Student: The target is a (2Fe-2S) ferredoxin domain-containing protein from Bacteroidota, possibly just one domain of it: MGTEKIPIVICLGSSCFSRGNRETLEVIKSYLKTKKIEDKVVFKGQLCTESCNKGPVIWINNQKFEAVTQNNVVSILNQALKSIL

The starting antibody Fv is: VH: QVQLQQSGPGLVKPSQTLSLTCGISGDSITSSSGLWNWLRQSPSRGLEWLGRTFYSSKWYNDYAVSMKSRITINPDTSRNQFSLQLNSVTPEDTAVYYCARAGSSGPRHKPAGIDVWGRGTLVTVSS VL: QSVLTQPPSASGTPGQRVTISCSGSSSDVEGYNINWYQQVPGKPPKLLIYYNNYRPSGVSDRFSGSKSGTSASLAISGLQSEDEADYYCEAFDFWEIADVFGGGTKLTVL

In silico complex, binder last:
Amino acid sequence: MGTEKIPIVICLGSSCFSRGNRETLEVIKSYLKTKKIEDKVVFKGQLCTESCNKGPVIWINNQKFEAVTQNNVVSILNQALKSIL
Amino acid sequence: QVQLQQSGPGLVKPSQTLSLTCGISGDSITSSSGLWNWLRQSPSRGLEWLGRTFYSSKWYNDYAVSMKSRITINPDTSRNQFSLQLNSVTPEDTAVYYCARAGSSGPRHKPAGIDVWGRGTLVTVSS
Amino acid sequence: QSVLTQPPSASGTPGQRVTISCSGSSSDVEGYNINWYQQVPGKPPKLLIYYNNYRPSGVSDRFSGSKSGTSASLAISGLQSEDEADYYCEAFDFWEIADVFGGGTKLTVL
Repeated sequence: MGTEKIPIVICLGSSCFSRGNRETLEVIKSYLKTKKIEDKVVFKGQLCTESCNKGPVIWINNQKFEAVTQNNVVSILNQALKSIL
Repeated sequence: QVQLQQSGPGLVKPSQTLSLTCGISGDSITSSSGLWNWLRQSPSRGLEWLGRTFYSSKWYNDYAVSMKSRITINPDTSRNQFSLQLNSVTPEDTAVYYCARAGSSGPRHKPAGIDVWGRGTLVTVSS
Repeated sequence: QSVLTQPPSASGTPGQRVTISCSGSSSDVEGYNINWYQQVPGKPPKLLIYYNNYRPSGVSDRFSGSKSGTSASLAISGLQSEDEADYYCEAFDFWEIADVFGGGTKLTVL
């Protein structure tokens, strides 16, 4: 329900990719597969902004999360995707 | 200025392993601004991305789905180079092979695409 | 997984504006960012447009990119004979963690 998938926006500039968003993307994909909600989300790329200098930034359903790492992203996903779990 | 120098044999027999090397000058293979790619191009398949290696706290490899069972890309930090090995080749693997860097250096609005390319190496797979 | 489709050929006369399309095979591609490459015969590809519509230093402002939904376009204004080349679009596939190229478009300047 709902006619729209929930956007997950990730910085994909190579400096952000090299600084940890590759690891984080893999954890996100595994989470979505395990919860069987891959078809309810859509990935969007975003040009690297000055915010990336302070750590990886991810937007989930238009909510910004900063300093996202492989160690905290599952907690963020549990919170941000609660309505579709 | 970043430059890439490719080397390796241009003729490989079917069922053998294709092996190429790409040397990097003007940048470090462990640079946080670079992803190190292999691609190939043939008349029948066009331009194909094969895979990459890069360093982010540890080494990562990403490979094209079609290549995962046959491909290995290895960094060599002591020589500042990276290699391509493609196992069990057939004549369909005949192509011009490119090594390339995807990355950026410096502040915002830098390229996120493949911005430095080697000259290419024609590899023919034939008996 | 994602497929990027381009017309195999395009043509124009000097001074014209031409466009080359790149369309995705699924709605997931709507969120992808598109890069464009120019390849003059006998040379490696050259990055022409990145991140849908940004030009690297040294690329003429006659080249512009745009994206809407699952479709992207490269536009070349004031077409010149040296624009005769192959043009490729490319995107990062988030699900496969892989780059995908379109089949390429051969542009002929008549």

Tutor: Every structure and effect on binding here is a model's prediction, presumably a reasonable guess, but not a measurement.

Student: Numbering sequentially along the heavy chain (HC) and light chain (LC), does glycine in place of HC Pro111 give better affinity?

Tutor: Yes, better predicted affinity, so it becomes the baseline. This CDR-H3 proline makes no lasting contact, and glycine only grazes target Gly13 and Ser14. That explains little, though removing proline's ring may let the loop settle more comfortably.

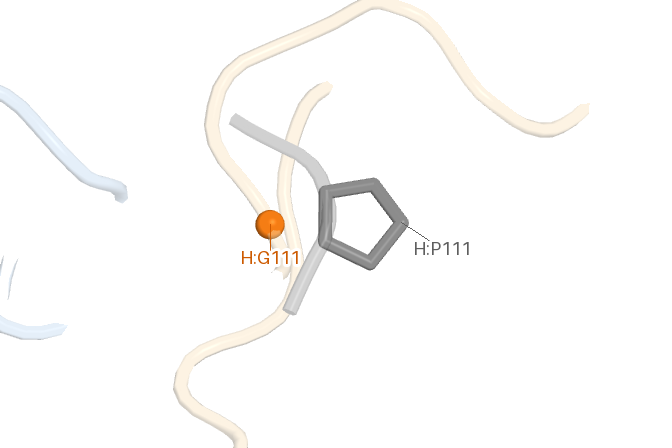
Glycine in place of HC Pro111, with no target residue near enough to draw; close-ups show old side chains gray, new ones orange and target residues blue. In every panel, a dashed line is a polar contact in that particular model; the text follows the consensus of the predictions, so the two can differ.

Student: Are phenylalanine in place of LC Tyr32, aspartate in place of LC Asn33 and lysine in place of LC Tyr51 likely to strengthen binding?

Tutor: No, they probably weaken it greatly, and no reliable pose emerges. In CDR-L1, Tyr32 ordinarily brushes target Phe43 and Asn33 rests on Gly45. Tyr51, in CDR-L2, lies against target Gln46 and Leu47 and hydrogen-bonds to the backbone there. New charges may suit this uncharged patch poorly, but no mutation is singled out.

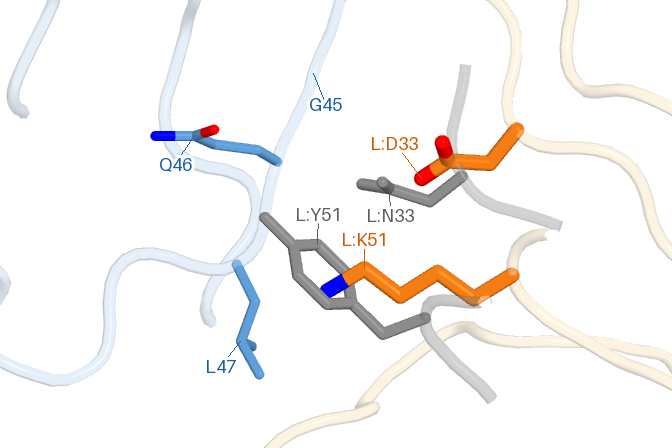
Lysine in place of LC Tyr51 and aspartate in place of LC Asn33, by target Gly45, Gln46 and Leu47.

Student: What about tyrosine in place of HC Leu35, phenylalanine in place of LC Tyr54 and tyrosine in place of LC Ile97? Worth it?

Tutor: Probably not; binding is predicted to fall. In CDR-H1, HC Tyr35 gives up leucine's packing on target Ser14 and Phe17. In CDR-L3, Tyr97 keeps target Arg22 and Lys29 but loses Leu25, while LC Phe54 still meets Leu47. The pose shifts, perhaps because the new tyrosines are too bulky.

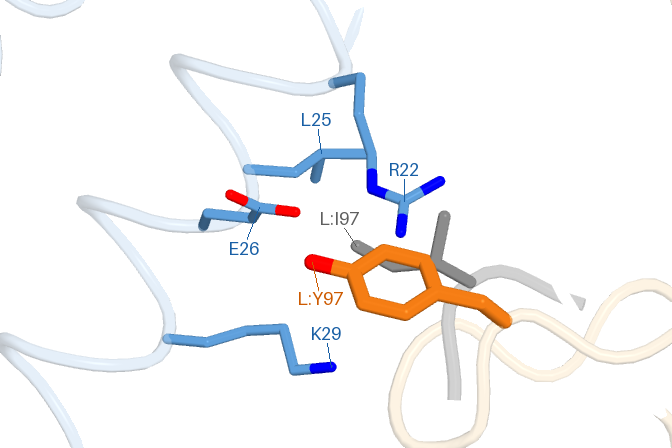
Tyrosine in place of LC Ile97, by target Arg22, Leu25, Glu26 and Lys29.

Student: True or false: with aspartate in place of HC His109, the binder no longer binds as well as the baseline.

Tutor: False; it is predicted to bind about as well, and the baseline stays. This CDR-H3 histidine skims target Leu47, Cys48 and Thr49. Aspartate nestles against Gly13 and Cys48 and hydrogen-bonds to Ser14 and Ser15. The cost of taking a charge out of water may cancel those bonds.

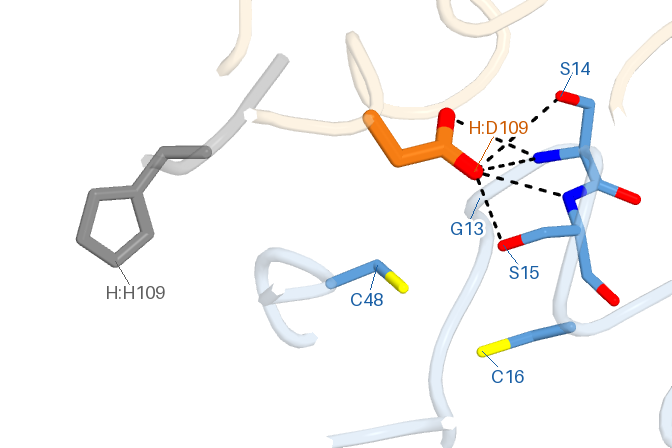
Aspartate in place of HC His109, by target Gly13 through Cys16 and Cys48, with the old binder laid onto the new pose.

Student: What does serine in place of LC Gly31 do to affinity?

Tutor: It sharply reduces predicted affinity, leaving no trustworthy pose. This CDR-L1 glycine forms a backbone-to-backbone hydrogen bond with target Gly45. Serine could in principle make the same bond, so that contact alone doesn't explain the loss.

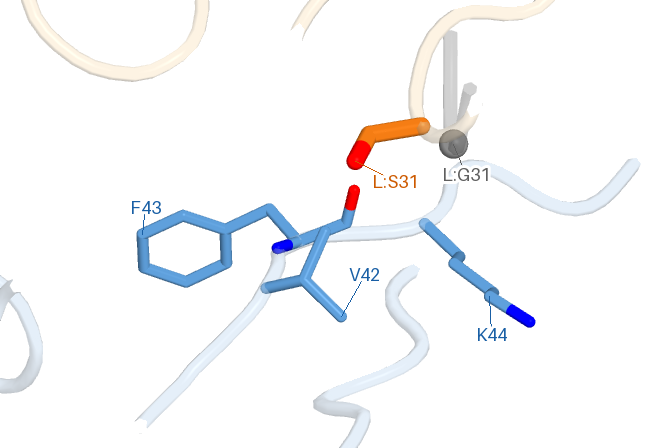
Serine in place of LC Gly31, by target Val42, Phe43 and Lys44.

Student: Suppose I introduce glutamine in place of LC Glu96. What happens to binding?

Tutor: Predicted binding decreases steeply, and the pose becomes uncertain. Glu96, in CDR-L3, makes only glancing contact with target Lys29. Glutamine keeps its shape but drops its charge, so attraction to that lysine may matter, though so faint a contact is thin evidence.

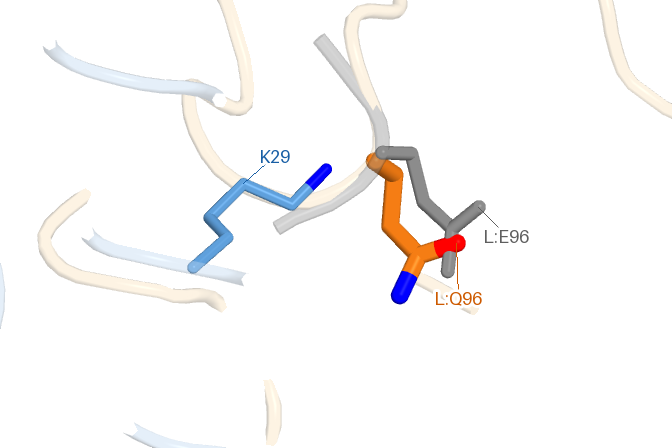
Glutamine in place of LC Glu96, by target Lys29, with the variant laid onto the earlier pose.

Student: Do isoleucine in place of HC Tyr55 and histidine in place of LC Tyr54 give better affinity than the baseline has?

Tutor: Yes, better predicted affinity, and both carry forward. Like the tyrosines, Ile55 in CDR-H2 just brushes target Ser18, and His54 in CDR-L2 rests on Leu47. LC Tyr51 loses its bond to target Gly45, but HC Ser56 and Ser57 gain hydrogen bonds to Glu23. The benefit may be indirect, and neither mutation can claim it alone.

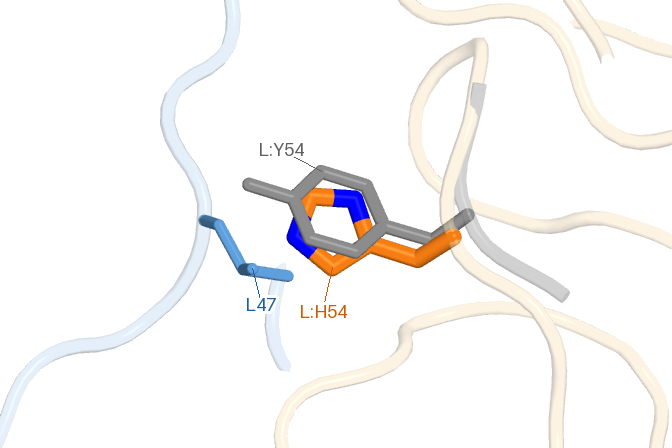
Histidine in place of LC Tyr54, by target Leu47.

Student: On this baseline, is aspartate in place of HC His109 likely to strengthen binding?

Tutor: No, probably neutral, so it is set aside. Histidine has no persistent contact here, whereas aspartate again meets target Gly13 and Cys48 and hydrogen-bonds to Ser14 and Ser15. Extra polar contacts need not raise predicted affinity.

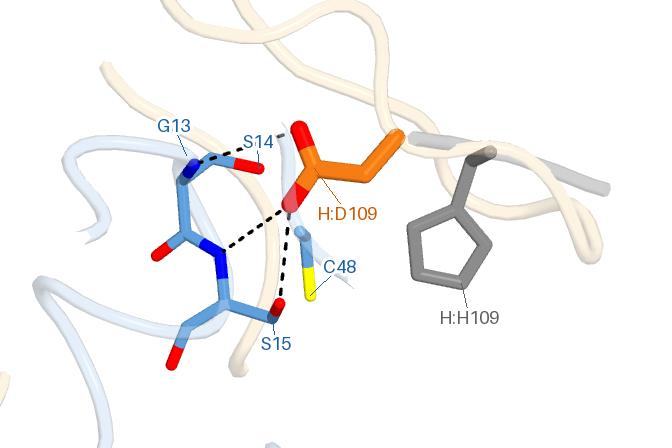
Aspartate in place of HC His109, by target Gly13, Ser14, Ser15 and Cys48.

Student: I'm thinking about valine in place of HC Ala102. Worth it?

Tutor: Not for binding; no real change is expected, and alanine stays. Either residue at this CDR-H3 position only grazes target Ser14, so the added methyl groups seem to find little to grip. A new salt bridge elsewhere, between LC Asp28 and target Lys5, brings no evident benefit.

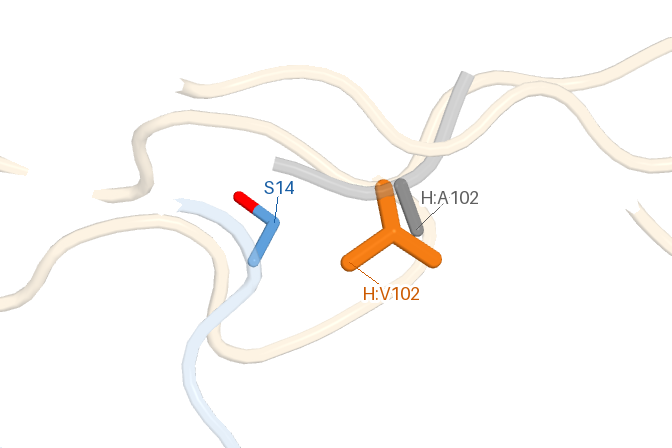
Valine in place of HC Ala102, by target Ser14.

Student: True or false: with tyrosine in place of HC Leu35, serine in place of HC Tyr60 and arginine in place of HC Lys110, the binder binds less well.

Tutor: True, far less well in the prediction, with no dependable pose. In the baseline, Leu35 sits against target Ser14 and Phe17, Tyr60 in CDR-H2 covers Arg22 and Glu23, and Lys110 in CDR-H3 skims Leu47 and Cys48. Crowding at 35 or losing the ring at 60 could be responsible, but neither is isolated.

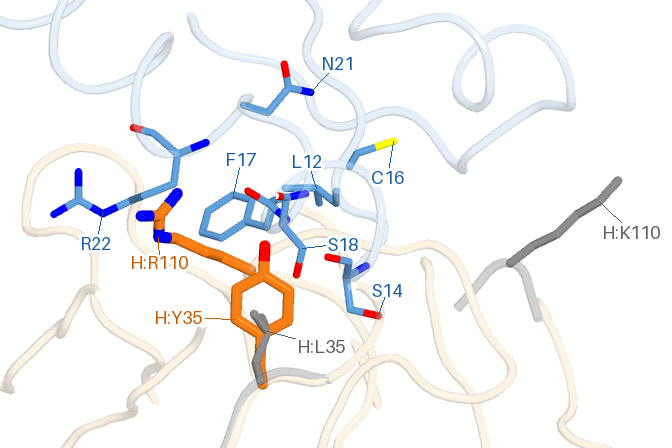
Arginine in place of HC Lys110 and tyrosine in place of HC Leu35, laid onto the earlier pose near target Leu12, Ser14, Phe17 and Arg22.

Student: What do glycine in place of HC Ser31, asparagine in place of HC Ser32 and methionine in place of LC Phe92 do to affinity?

Tutor: They reduce predicted affinity heavily, and no convincing pose remains. In CDR-H1, Ser31 has no stable contact, while Ser32's backbone hydrogen-bonds to target Ser18. Phe92, in CDR-L3, presses on target Leu12, Phe17 and Leu25. Flexible methionine may fill that hydrophobic patch less well than a ring, though the serine mutations could also contribute.

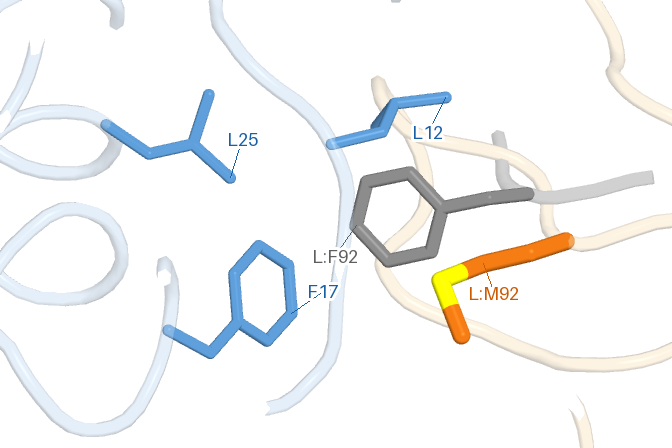
Methionine in place of LC Phe92, by target Leu12, Phe17 and Leu25.

Student: Say I introduce leucine in place of HC Ala112. What happens to binding?

Tutor: Predicted binding increases, making this the baseline. From CDR-H3, alanine scarcely reaches target Leu12, while leucine packs against Phe17. The longer side chain plausibly buries more of that hydrophobic patch. Other contacts rearrange too: HC Tyr60 leaves target Arg22 and gains a hydrogen bond to Glu23.

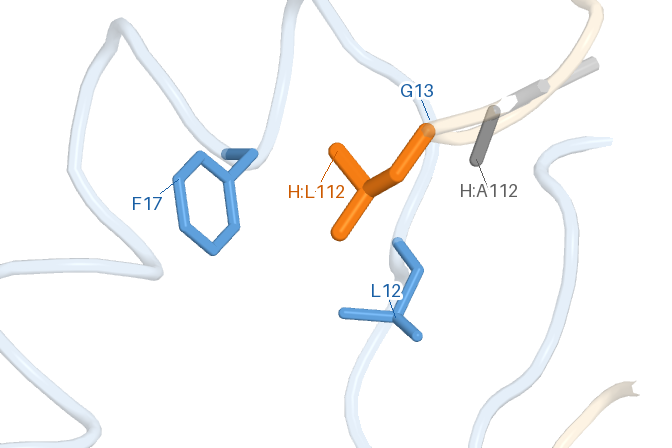
Leucine in place of HC Ala112, by target Leu12, Gly13 and Phe17.

Student: Do leucine in place of HC Phe54, tyrosine in place of HC Ser57 and aspartate in place of LC Gly31 give better affinity?

Tutor: No, poorer predicted affinity. In CDR-H2, Leu54 keeps target Phe17 and Arg22 but loses Ser18, and Tyr57 lies against Glu23 and Gln70, now bonding to Glu23 through its backbone. LC Asp31 lacks glycine's bond to target Gly45. Any of these changes might account for the drop.

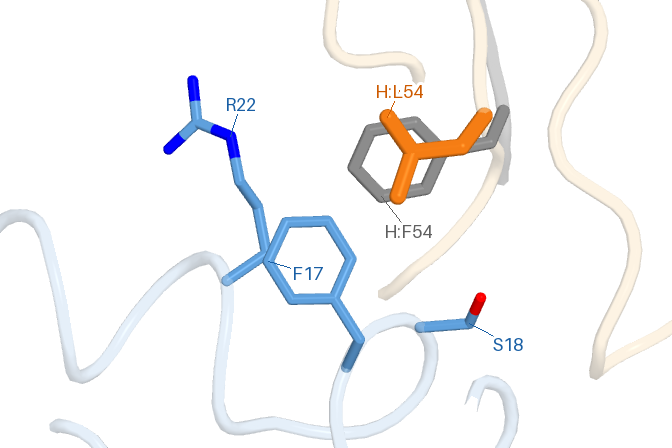
Leucine in place of HC Phe54, by target Phe17, Ser18 and Arg22.

Student: Is arginine in place of LC Trp95 likely to strengthen binding?

Tutor: No, it probably weakens it severely. This CDR-L3 tryptophan lies against target Leu32, Glu38, Val41 and Phe43, and its backbone hydrogen-bonds to Lys29. Arginine holds none of these contacts. A charged side chain seems a poor substitute for a broad ring on this largely nonpolar surface.

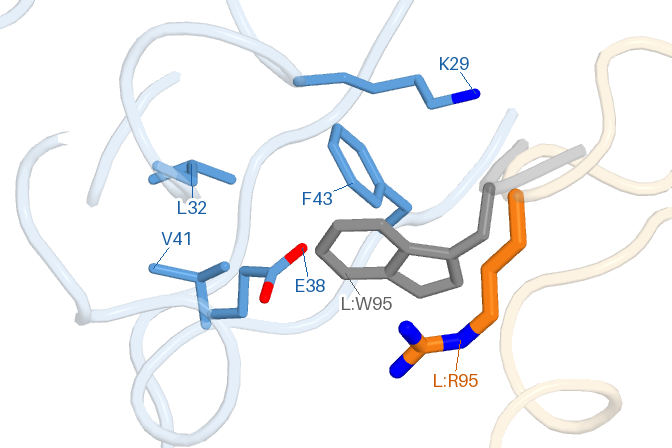
Arginine in place of LC Trp95, by target Lys29, Leu32, Glu38, Val41 and Phe43.

Student: How about aspartate in place of HC His109, threonine in place of LC Val29 and threonine in place of LC Gly31? Worth it?

Tutor: Not for binding; little change is expected, so the baseline stands. HC Asp109 replaces faint contacts with packing on target Gly13 and hydrogen bonds to Ser14. LC position 29 stays out of steady contact. LC Thr31 trades the bond to target Gly45 for one to Phe43's backbone and rests on Val42 and Lys44. So glycine is not indispensable, at least in this combination.

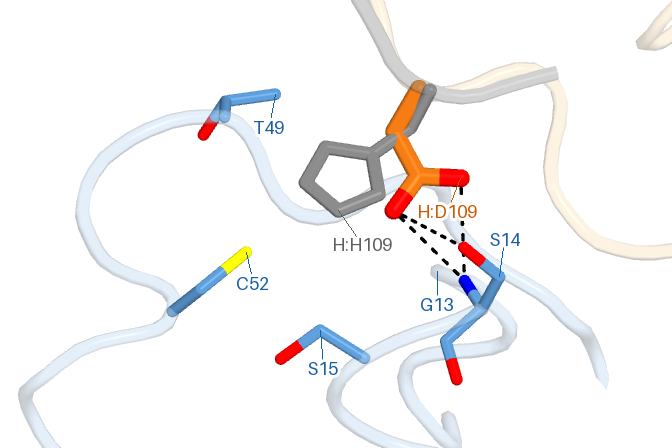
Aspartate in place of HC His109, by target Gly13, Ser14, Ser15, Thr49 and Cys52.

Student: True or false: with alanine in place of HC Gly103, aspartate in place of HC Ser105 and aspartate in place of HC His109, the binder binds less well.

Tutor: False; it is predicted to bind better, and these CDR-H3 mutations are kept. Ala103 grazes target Ser14 as glycine does, position 105 still has no lasting contact, and Asp109 packs against Gly13 and Cys48. Nearby, HC Ala102 gains a backbone hydrogen bond to target Ser14. The loop may be better seated, but the credit belongs to the combination, since Asp109 alone looks neutral on earlier baselines.

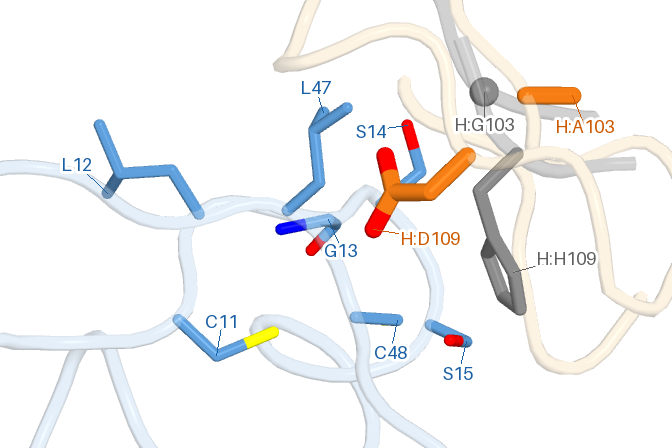
Aspartate in place of HC His109 and alanine in place of HC Gly103, by target Cys11 through Ser15, Leu47 and Cys48.

Student: Which design is best overall?

Tutor: That one, carrying HC Ile55, Ala103, Asp105, Asp109, Gly111 and Leu112, plus LC His54. It has a confidently modelled interface and is predicted to bind far better than the start: VH: QVQLQQSGPGLVKPSQTLSLTCGISGDSITSSSGLWNWLRQSPSRGLEWLGRTFISSKWYNDYAVSMKSRITINPDTSRNQFSLQLNSVTPEDTAVYYCARAASDGPRDKGLGIDVWGRGTLVTVSS VL: QSVLTQPPSASGTPGQRVTISCSGSSSDVEGYNINWYQQVPGKPPKLLIYYNNHRPSGVSDRFSGSKSGTSASLAISGLQSEDEADYYCEAFDFWEIADVFGGGTKLTVL

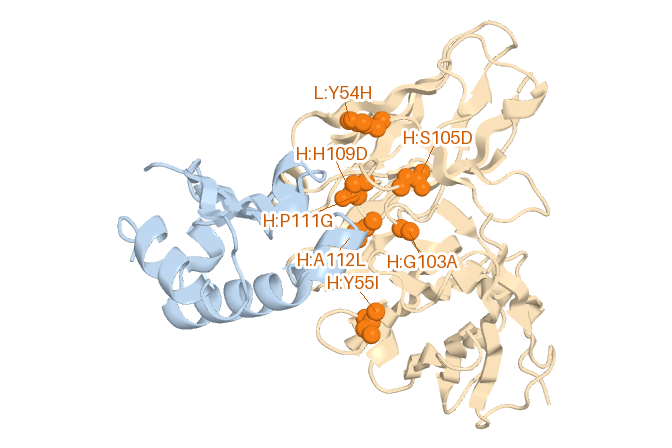
The whole final complex, target pale blue and binder pale orange, with side chains that differ from the start as orange spheres.

Student: What does this target want from a binder?

Tutor: The predictions favor hydrophobic cover for target Leu12, Phe17 and Leu25, supplied by HC Leu35, Phe54 and Leu112 and LC Phe92, Phe94 and Ile97. They favor a broad ring at LC 95, against target Leu32 and Phe43.

Around that core, the best design uses HC Ser56, Ser57 and Tyr60 to hydrogen-bond to target Glu23, HC Asp62 to pair with Arg22, and LC Gly31, Asn33 and Tyr51 to hold Gly45's backbone. Glutamate is favored at LC 96, and glycine over proline at HC 111.

Avoid arginine at LC 95, glutamine at LC 96 and serine at LC 31, each of which sharply lowers predicted binding alone. Tyrosine at HC 35 and charges at LC 33 or 51 are suspect, but appear only alongside other mutations.